How can a small helical protein settle onto a surface where acidic side chains lie next to oily ones? Charged groups need water or a polar partner, while nonpolar groups favor burial, and a binder has to accommodate both. That is the problem posed by this site on a JAB domain-containing protein from Planctomycetaceae.

The target sequence is: MKFSPYAWAKLIYLRDRGMTEVGGFGITDPGQPRFVKDIVLVSQSCTEVTVAFDDTAVADYFDDQIDAGRHPEQFARIWIHTHPGNSAEPSGVDHETFARVFGNCDWAVMFILARNGASYAELKRTGHSQPEPLSVGIDFREEFTGSNQAAWEGEFQQCVQETPVAPIWDLDFLPGDEPYLSEQWPWLPI

The starting minibinder, 66 residues long, is: NEEEQEKIQKEIKKEMKELIKMIRKYKEEGDGDDNKKIIVKLFDELYAVLARYKFNDSEKIIKSWQ

Co-folded model of the target and the binder:
């Protein structure tokens, strides 16, 4: 898989902007599933070890992409998130989320970028019993139109809710609000 | 043809918007355990709708990853 220079710069900005995981959807052009042109955030609750998308925000994102004239293959096939540590290895929860959300798709990609530059890229395809590792690169044949850090910062501030380092266990005073049973739609804590 | 593709895209949009509308409705009615389960099922249906509409010659796209 490849990123445009713009999409890659945005991902690096989002990875480095805060102290937590950050996630979003990869956007592609029609018939070009291997080339990520942008990354779009949805409202999410993030820790150093988890990212959880707000379910209403995911629904709104899909509604907006359909209204923009995009097909689901352009906006709902590539899941991207960051790890603030030095490992890009997906958790068991990452695998479960990927299978639940994208399990019926003809193809889907999970991509993870760690702070040290390590990456993980996995292709899931219909009729293949095992996921396929992908090589990752930047498509420098695309002109870099420049960074848009003001817009990226605005998107980060609007979408990313950083929660303190405290693990799930610090939520003892939140009956019925436990992270494992939270209203975050099938995006399990990572 | 283009006319048929436009009809199917319109059907995708309609079905997804109906599911999104139901998700919003149950979210507003409260945060009870039953509503959370219904919302999860509605999202599972939404993803099934997203997976059914494969207009961009999915077999050709899948092979392009090889």
């Amino acid at each position: 898989m490849k990123f445009s220079p713009y999409a890659w710069a945005k991902l690096i900005y989002l990875r480095d902007r805060g102290m937590t995981e950050v996630g979003g959807f990869g956007i592609t052009d029609p018939g070009q599933p291997r080339f990520v042109k942008d990354i779009v955030l949805v409202s999410q609750s993030c820790t150093e070890v988890t990212v959880a998308f707000d379910d209403t925000a995911v629904a709104d994102y899909f509604d907006d992409q359909i209204d923009a004239g995009r097909h689901p293959e352009q906006f709902a096939r590539i899941w991207i998130h960051t790890h603030p540590g030095n490992s890009a290895e997906p958790s068991g929860v990452d695998h479960e989320t990927f299978a639940r959300v994208f399990g019926n798709c003809d193809w889907a990609v999970m991509f993870i970028l760690a702070r040290n530059g390590a990456s993980y890229a996995e292709l899931k395809r219909t009729g293949h019993s095992q996921p396929e590792p992908l090589s990752v690169g930047i498509d420098f044949r695309e002109e870099f139109t420049g960074s848009n850090q003001a817009a990226w910062e605005g998107e980060f501030q609007q979408c990313v809710q950083e929660t303190p380092v405290a693990p799930i266990w610090d939520l003892d005073f939140l009956p019925g609000d436990e992270p494992y049973l939270s209203e975050q739609w099938p995006w399990l804590p990572i | 043809n283009e006319e048929e593709q436009e009809k199917i895209q319109k059907e995708i949009k309609k079905e997804m918007k109906e599911l999104i509308k139901m998700i919003r409705k149950y979210k507003e009615e409260g945060d009870g355990d039953d509503n959370k389960k219904i919302i999860v099922k509605l999202f599972d249906e939404l993803y099934a709708v997203l997976a059914r509409y494969k207009f961009n010659d999915s077999e050709k796209i899948i092979k392009s990853w090889q």

Every structure and outcome here is predicted from models of the two proteins together, and none is measured.

At the start, the binder's first helix runs along the target helix bearing Asp60, Phe62, Asp63 and Asp67. Its second helix reaches from target Asp55 to Cys105, and its third lies by target Pro33 and Trp107. Each candidate carries replacements in the binder and is compared with the current lead, initially the starting design.

Q: What happens on changing tryptophan 65 to glutamine, in the third helix?

A: The candidate ranks worse. Trp65 nestles among target Met1, Pro33, Arg34, Trp107, Val109, Leu123 and Leu134, a largely nonpolar patch. The glutamine version cannot be placed reliably, but a smaller, polar amide is probably a poor substitute for the broad ring.

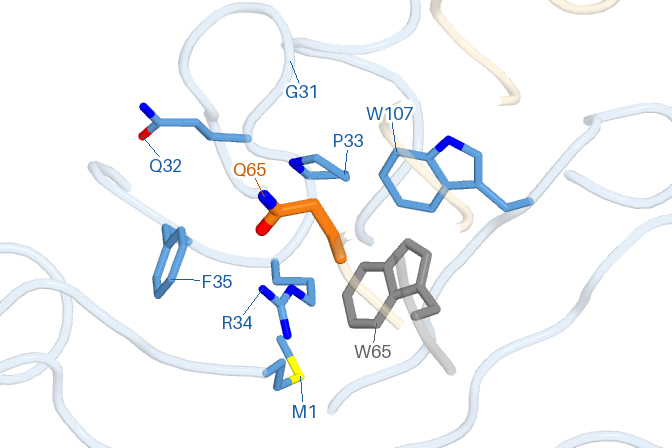
Tryptophan 65 to glutamine, overlaid on the earlier pose near target Met1, Pro33, Arg34 and Trp107, with the old side chain gray, the new one orange and target residues blue. Here and below, any dashes link polar atoms that lie close in one sampled model; the text goes by what most predictions agree on, which may be fewer bonds.

Q: How does aspartate 44 to glutamine, in the second helix, fare?

A: The ranking is essentially unchanged, and the lead stays. Asp44 forms a salt bridge with target Arg100, whereas Gln44 finds no lasting partner. Elsewhere, binder Lys27 loses its bridge to target Asp55, and binder Tyr47 gains a hydrogen bond to target Trp187. These bridges may be worth little, or the new bond may compensate.

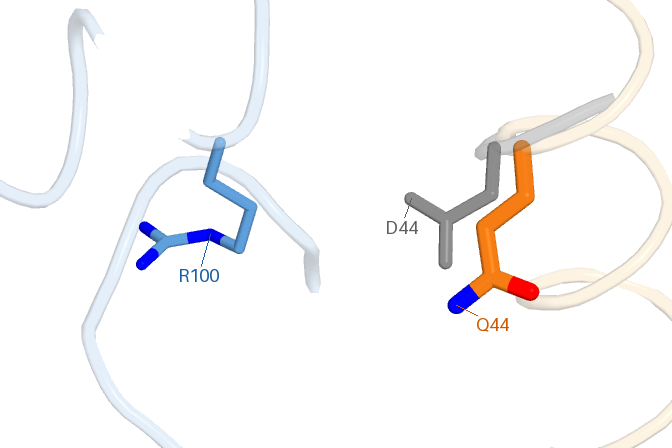
Aspartate 44 to glutamine, beside target Arg100.

Q: What about lysine 17 to methionine, isoleucine 20 to tyrosine and arginine 24 to valine, all in the first helix?

A: Together they bring a predicted loss. In the lead, Lys17 pairs with target Asp63 and Asp67, Arg24 pairs with target Asp60 and Asp63, and Ile20 rests on target Ala59 and Asp63. The candidate's contacts are uncertain. Removing positive charges opposite an acidic stripe is a plausible cause, though the tyrosine could also be responsible.

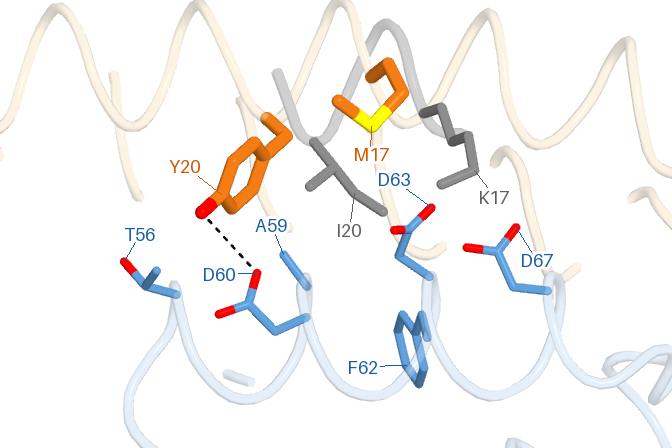
Isoleucine 20 to tyrosine and lysine 17 to methionine, near target Ala59, Asp60, Asp63 and Asp67.

Q: And isoleucine 20 to tyrosine alone?

A: This also ranks worse, even with both charges retained. No trustworthy pose emerges, but the space Ile20 fills against target Ala59 and Asp63 may be too shallow for an aromatic ring. The separate value of binder Lys17 and Arg24 remains open.

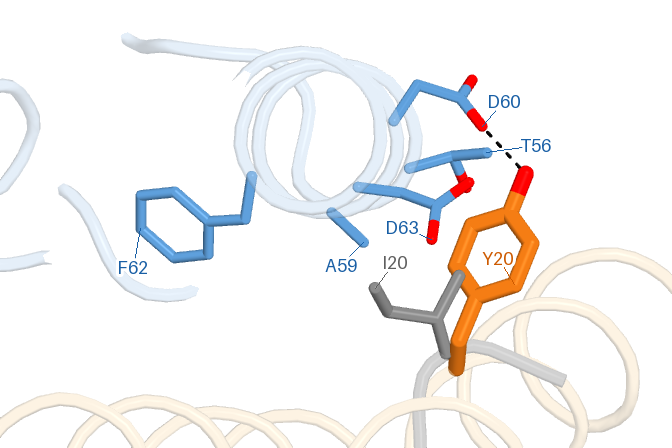
Isoleucine 20 to tyrosine, facing target Ala59, Phe62 and Asp63.

Q: What follows from phenylalanine 43 to leucine, lysine 54 to glutamate and glutamine 66 to isoleucine?

A: The result is a predicted loss. Phe43, in the second helix, lies against target Asp55 and Ala59, loop residue Lys54 touches target Asp106, and terminal Gln66 has no regular partner. Glutamate might be repelled by that Asp106, but without a dependable model no single replacement can be blamed.

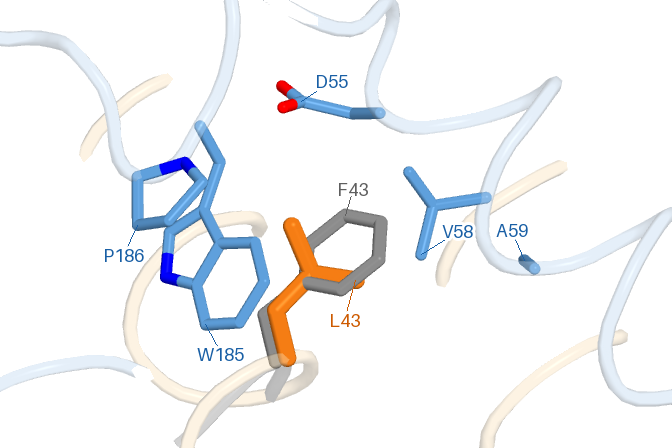
Phenylalanine 43 to leucine, near target Asp55, Val58 and Ala59.

Q: Suppose the replacements are lysine 36 to valine, phenylalanine 43 to tyrosine and glutamine 66 to asparagine?

A: The combination ranks worse, so the starting design remains the lead. Lys36, in the second helix, only grazes target Glu183. Tyrosine adds a hydroxyl to the ring beside target Asp55 and Ala59, which could be costly to bury. The new pose is too uncertain to confirm this or to separate the effects.

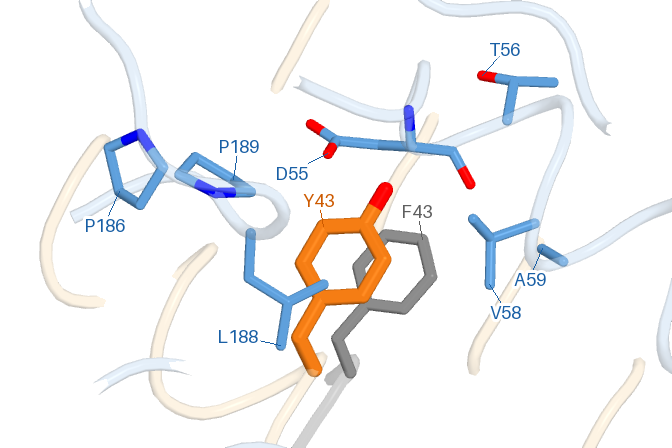
Phenylalanine 43 to tyrosine, near target Asp55, Thr56, Val58 and Ala59.

Q: What does isoleucine 39 to phenylalanine do in the second helix?

A: It leaves the ranking about level and is not kept. Either side chain merely brushes target Asp55, so the added bulk apparently finds little to cover. Binder Tyr53 and Phe55 gain hydrogen bonds to target His71 and Glu73, while binder Lys27 and Ile62 lose their contacts with target Asp55 and Trp107, respectively.

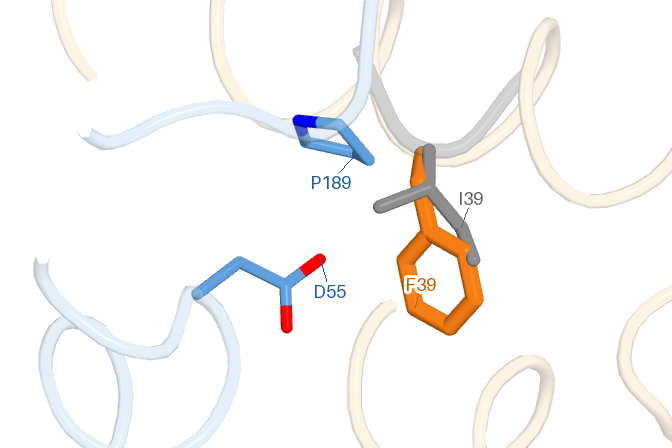
Isoleucine 39 to phenylalanine, with target Asp55 and Pro189.

Q: How about serine 64 to tyrosine, in the third helix?

A: It roughly ties with the lead, which stays. Ser64 scarcely reaches target Pro33 and Arg34, whereas Tyr64 leans on target Gly31 and Pro33 and makes a backbone hydrogen bond to Arg34. However, binder Ile61 leaves target Pro33 and binder Ile62 leaves target Trp107, suggesting that contacts are simply traded.

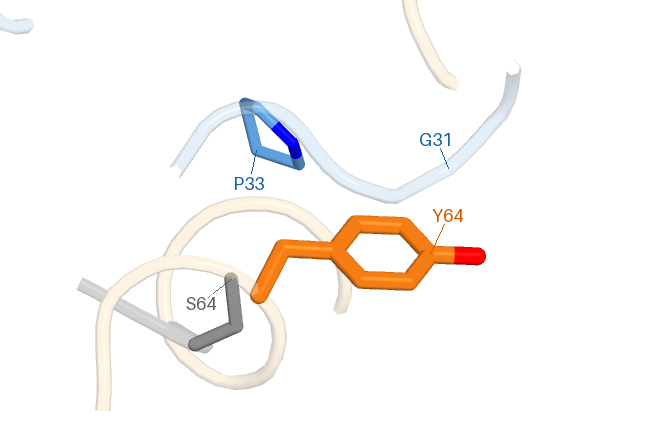
Serine 64 to tyrosine, beside target Gly31 and Pro33.

Q: What comes of leucine 50 to alanine, in the second helix?

A: A large predicted gain makes this the current lead. Leu50 presses against target Phe62, Pro72, Phe75 and Ala76, while Ala50 keeps only the backbone hydrogen bond to target Arg77. Meanwhile, binder Met16 reaches target Pro72, binder Lys27 hydrogen-bonds to target Thr56, and binder Lys54 forms a salt bridge with target Asp106. Leucine may have been propping the surfaces apart: a side chain can touch many neighbors and still be too big.

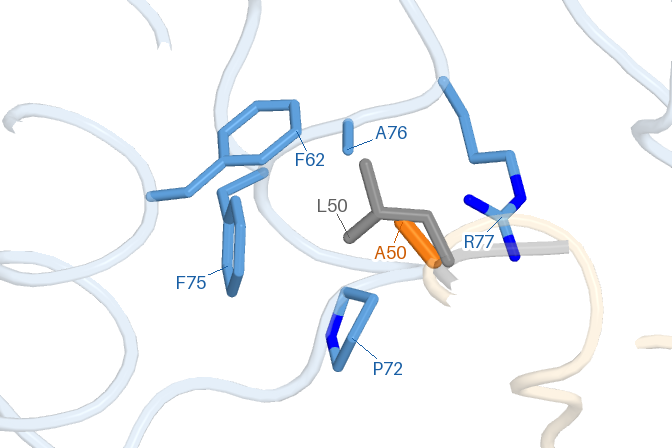
Leucine 50 to alanine, among target Phe62, Pro72, Phe75, Ala76 and Arg77.

Q: With Ala50 in place, how does alanine 51 to valine compare?

A: It ranks far worse. Ala51 sits against target Asn104 and Cys105, with a backbone hydrogen bond to target Arg77. Val51 lacks that bond and meets target Cys105 and Asp106 instead. Despite some new packing along the second helix, binder Lys13 and Met16 lose target His71 and Phe62, as though the branched side chain shifts the whole binder.

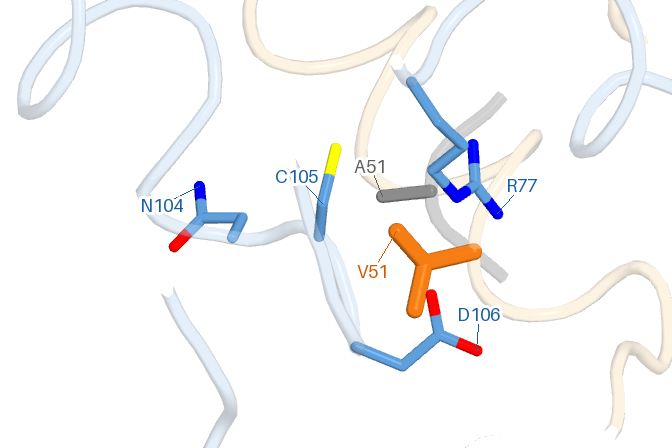
Alanine 51 to valine, near target Arg77, Asn104, Cys105 and Asp106.

Q: And alanine 51 to leucine?

A: The predicted loss is again large. No reliable pose replaces the fit of Ala51 against target Asn104 and Cys105. Leucine suits helices better than valine does, so their shared decline points to limited room.

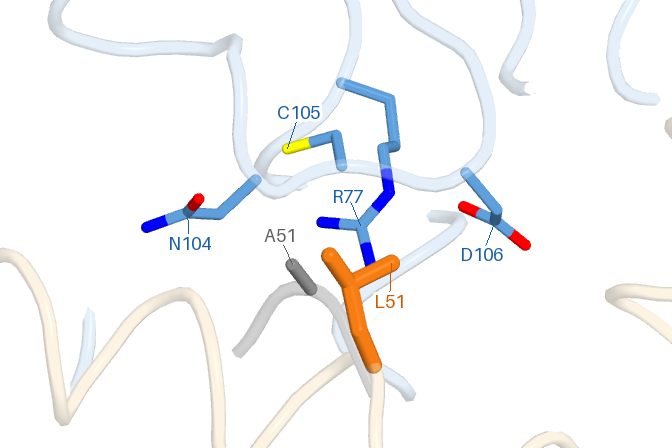
Alanine 51 to leucine, near target Arg77, Asn104, Cys105 and Asp106.

Q: What is the effect of leucine 46 to phenylalanine, also in the second helix?

A: This candidate ranks far worse. Both side chains contact target Phe62, but binder Met16 now loses that residue, and binder Lys13 loses target His71. New contacts from binder Tyr47 to target Ala76 and Phe102 do not make up the difference. The larger ring probably displaces the first helix.

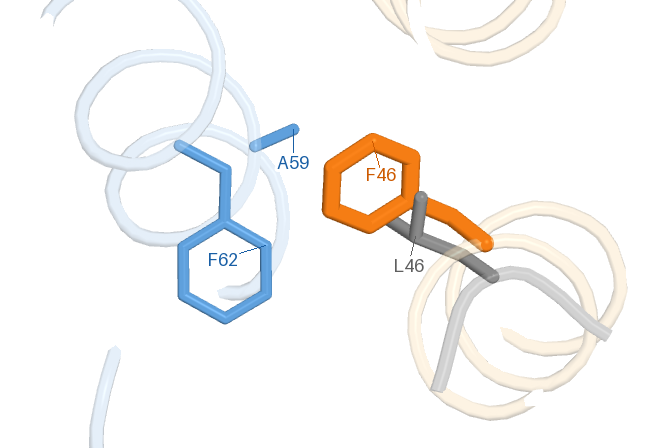
Leucine 46 to phenylalanine, facing target Ala59 and Phe62.

Q: Where does valine 40 to arginine, earlier in that helix, rank?

A: It ranks better and joins Ala50 in the current lead. Val40 has no consistent target contact, but the long, positive Arg40 reaches target Asp55 to form a salt bridge. Binder Ile23 also settles onto target Thr56 and Ala59. These gains seem to outweigh the nearby like charge of target Arg100 and losses that include the bond from binder Ala50 to target Arg77.

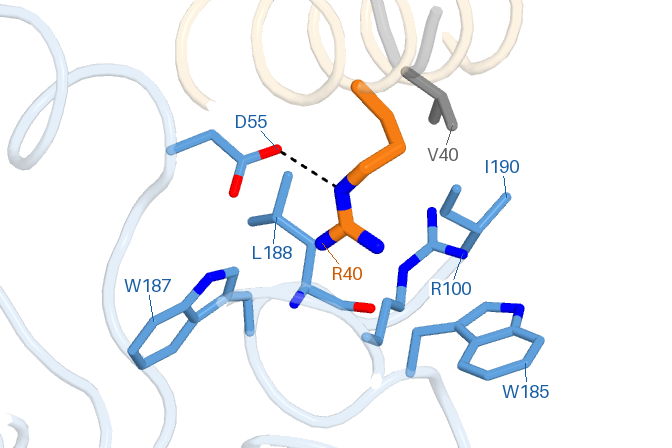
Valine 40 to arginine, with target Asp55, Arg100, Trp185 and Trp187.

Q: What about lysine 13 to histidine, aspartate 44 to glutamate and leucine 46 to proline?

A: A large predicted loss follows. In the lead, Lys13 on the first helix touches target Ile66 and hydrogen-bonds to target His71, Asp44 pairs with target Arg100, and Leu46 covers target Ala59 and Phe62. The candidate has no credible pose. Proline is the natural suspect because it interrupts a helix's backbone hydrogen bonding, but it is not tested alone.

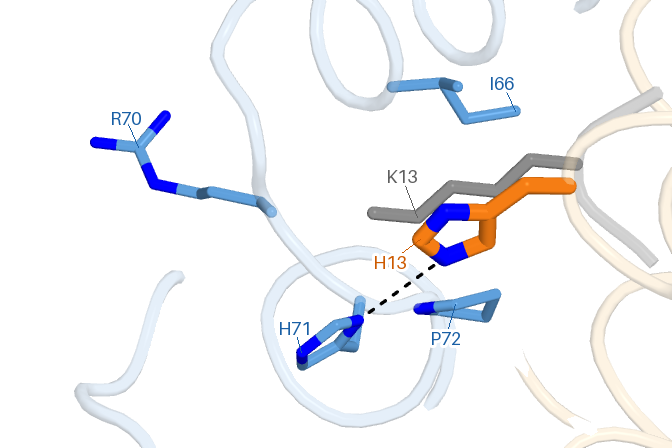
Lysine 13 to histidine, near target Ile66, Arg70, His71 and Pro72.

Q: How does alanine 50 to isoleucine fare?

A: It ranks far worse than the lead, in which Ala50 touches target Pro72. Ile50 reaches target Phe62 and restores the backbone bond to target Arg77, but binder Arg40 loses its bridge to target Asp55, and binder Tyr47 its bond to target Ala76. As with leucine here, bulk appears to disturb the fit elsewhere.

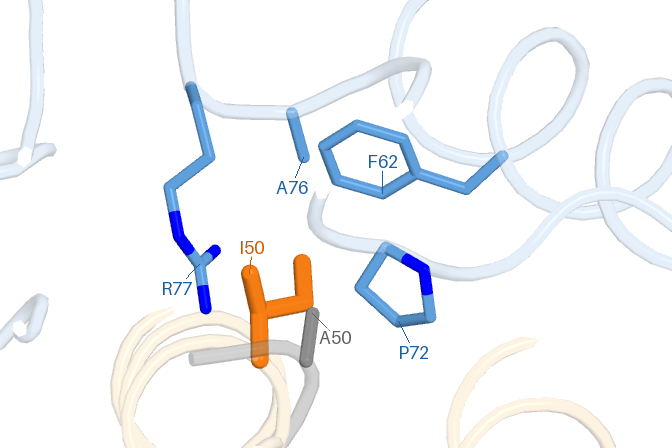
Alanine 50 to isoleucine, among target Phe62, Pro72, Ala76 and Arg77.

Q: What results from lysine 13 to leucine, phenylalanine 43 to threonine and phenylalanine 55 to proline?

A: The set gives a predicted gain and is kept. Leu13 retains target Ile66 and exchanges target His71 for Pro72, a suitably nonpolar neighbor. Thr43 keeps target Asp55 but gives up Val58 and Trp187, while Pro55, in the loop, keeps target Glu73 but not His71. Binder Ile39 and Arg40 close in on target Asp55, and binder Tyr47 moves onto target Val58, perhaps using the vacated space. No one replacement can take the credit.

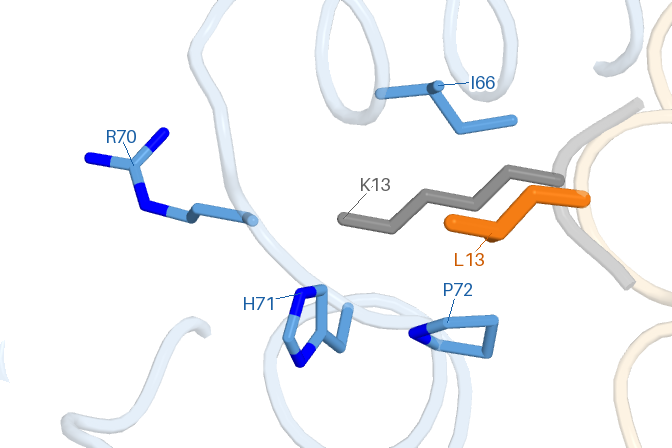
Lysine 13 to leucine, near target Ile66, Arg70, His71 and Pro72.

This candidate, carrying Leu13, Arg40, Thr43, Ala50 and Pro55, is the best overall. It ranks far better than the start, and its interface is predicted with confidence.

Its sequence is: NEEEQEKIQKEILKEMKELIKMIRKYKEEGDGDDNKKIIRKLTDELYAVAARYKPNDSEKIIKSWQ

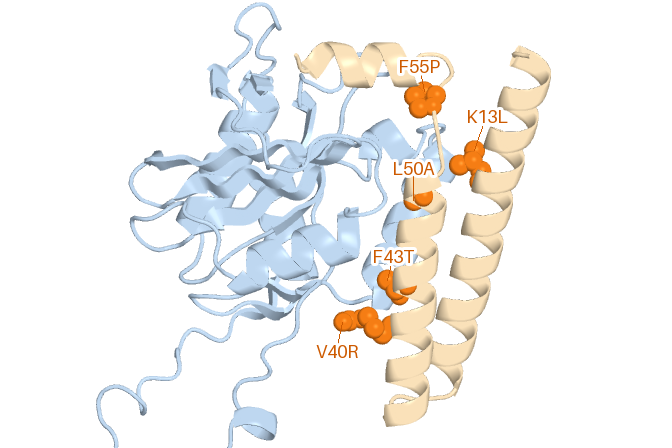
The whole final complex, with the target pale blue, the binder pale orange and side chains that differ from the start as orange spheres.

For this target, the predictions favor a close-fitting second helix, with alanine at binder positions 50 and 51, leucine at 46 against target Phe62, and arginine at 40 reaching target Asp55. They also favor isoleucine at binder position 20 and tryptophan at 65, the latter on the nonpolar patch around target Trp107. Binder Lys17 and Arg24 complement the target's aspartates, and binder Leu13, Thr43 and Pro55 suit the final fit, although each group is tested only jointly. The models disfavor extra bulk at binder positions 20, 46, 50 and 51, a smaller polar residue at 65, and probably proline within the second helix.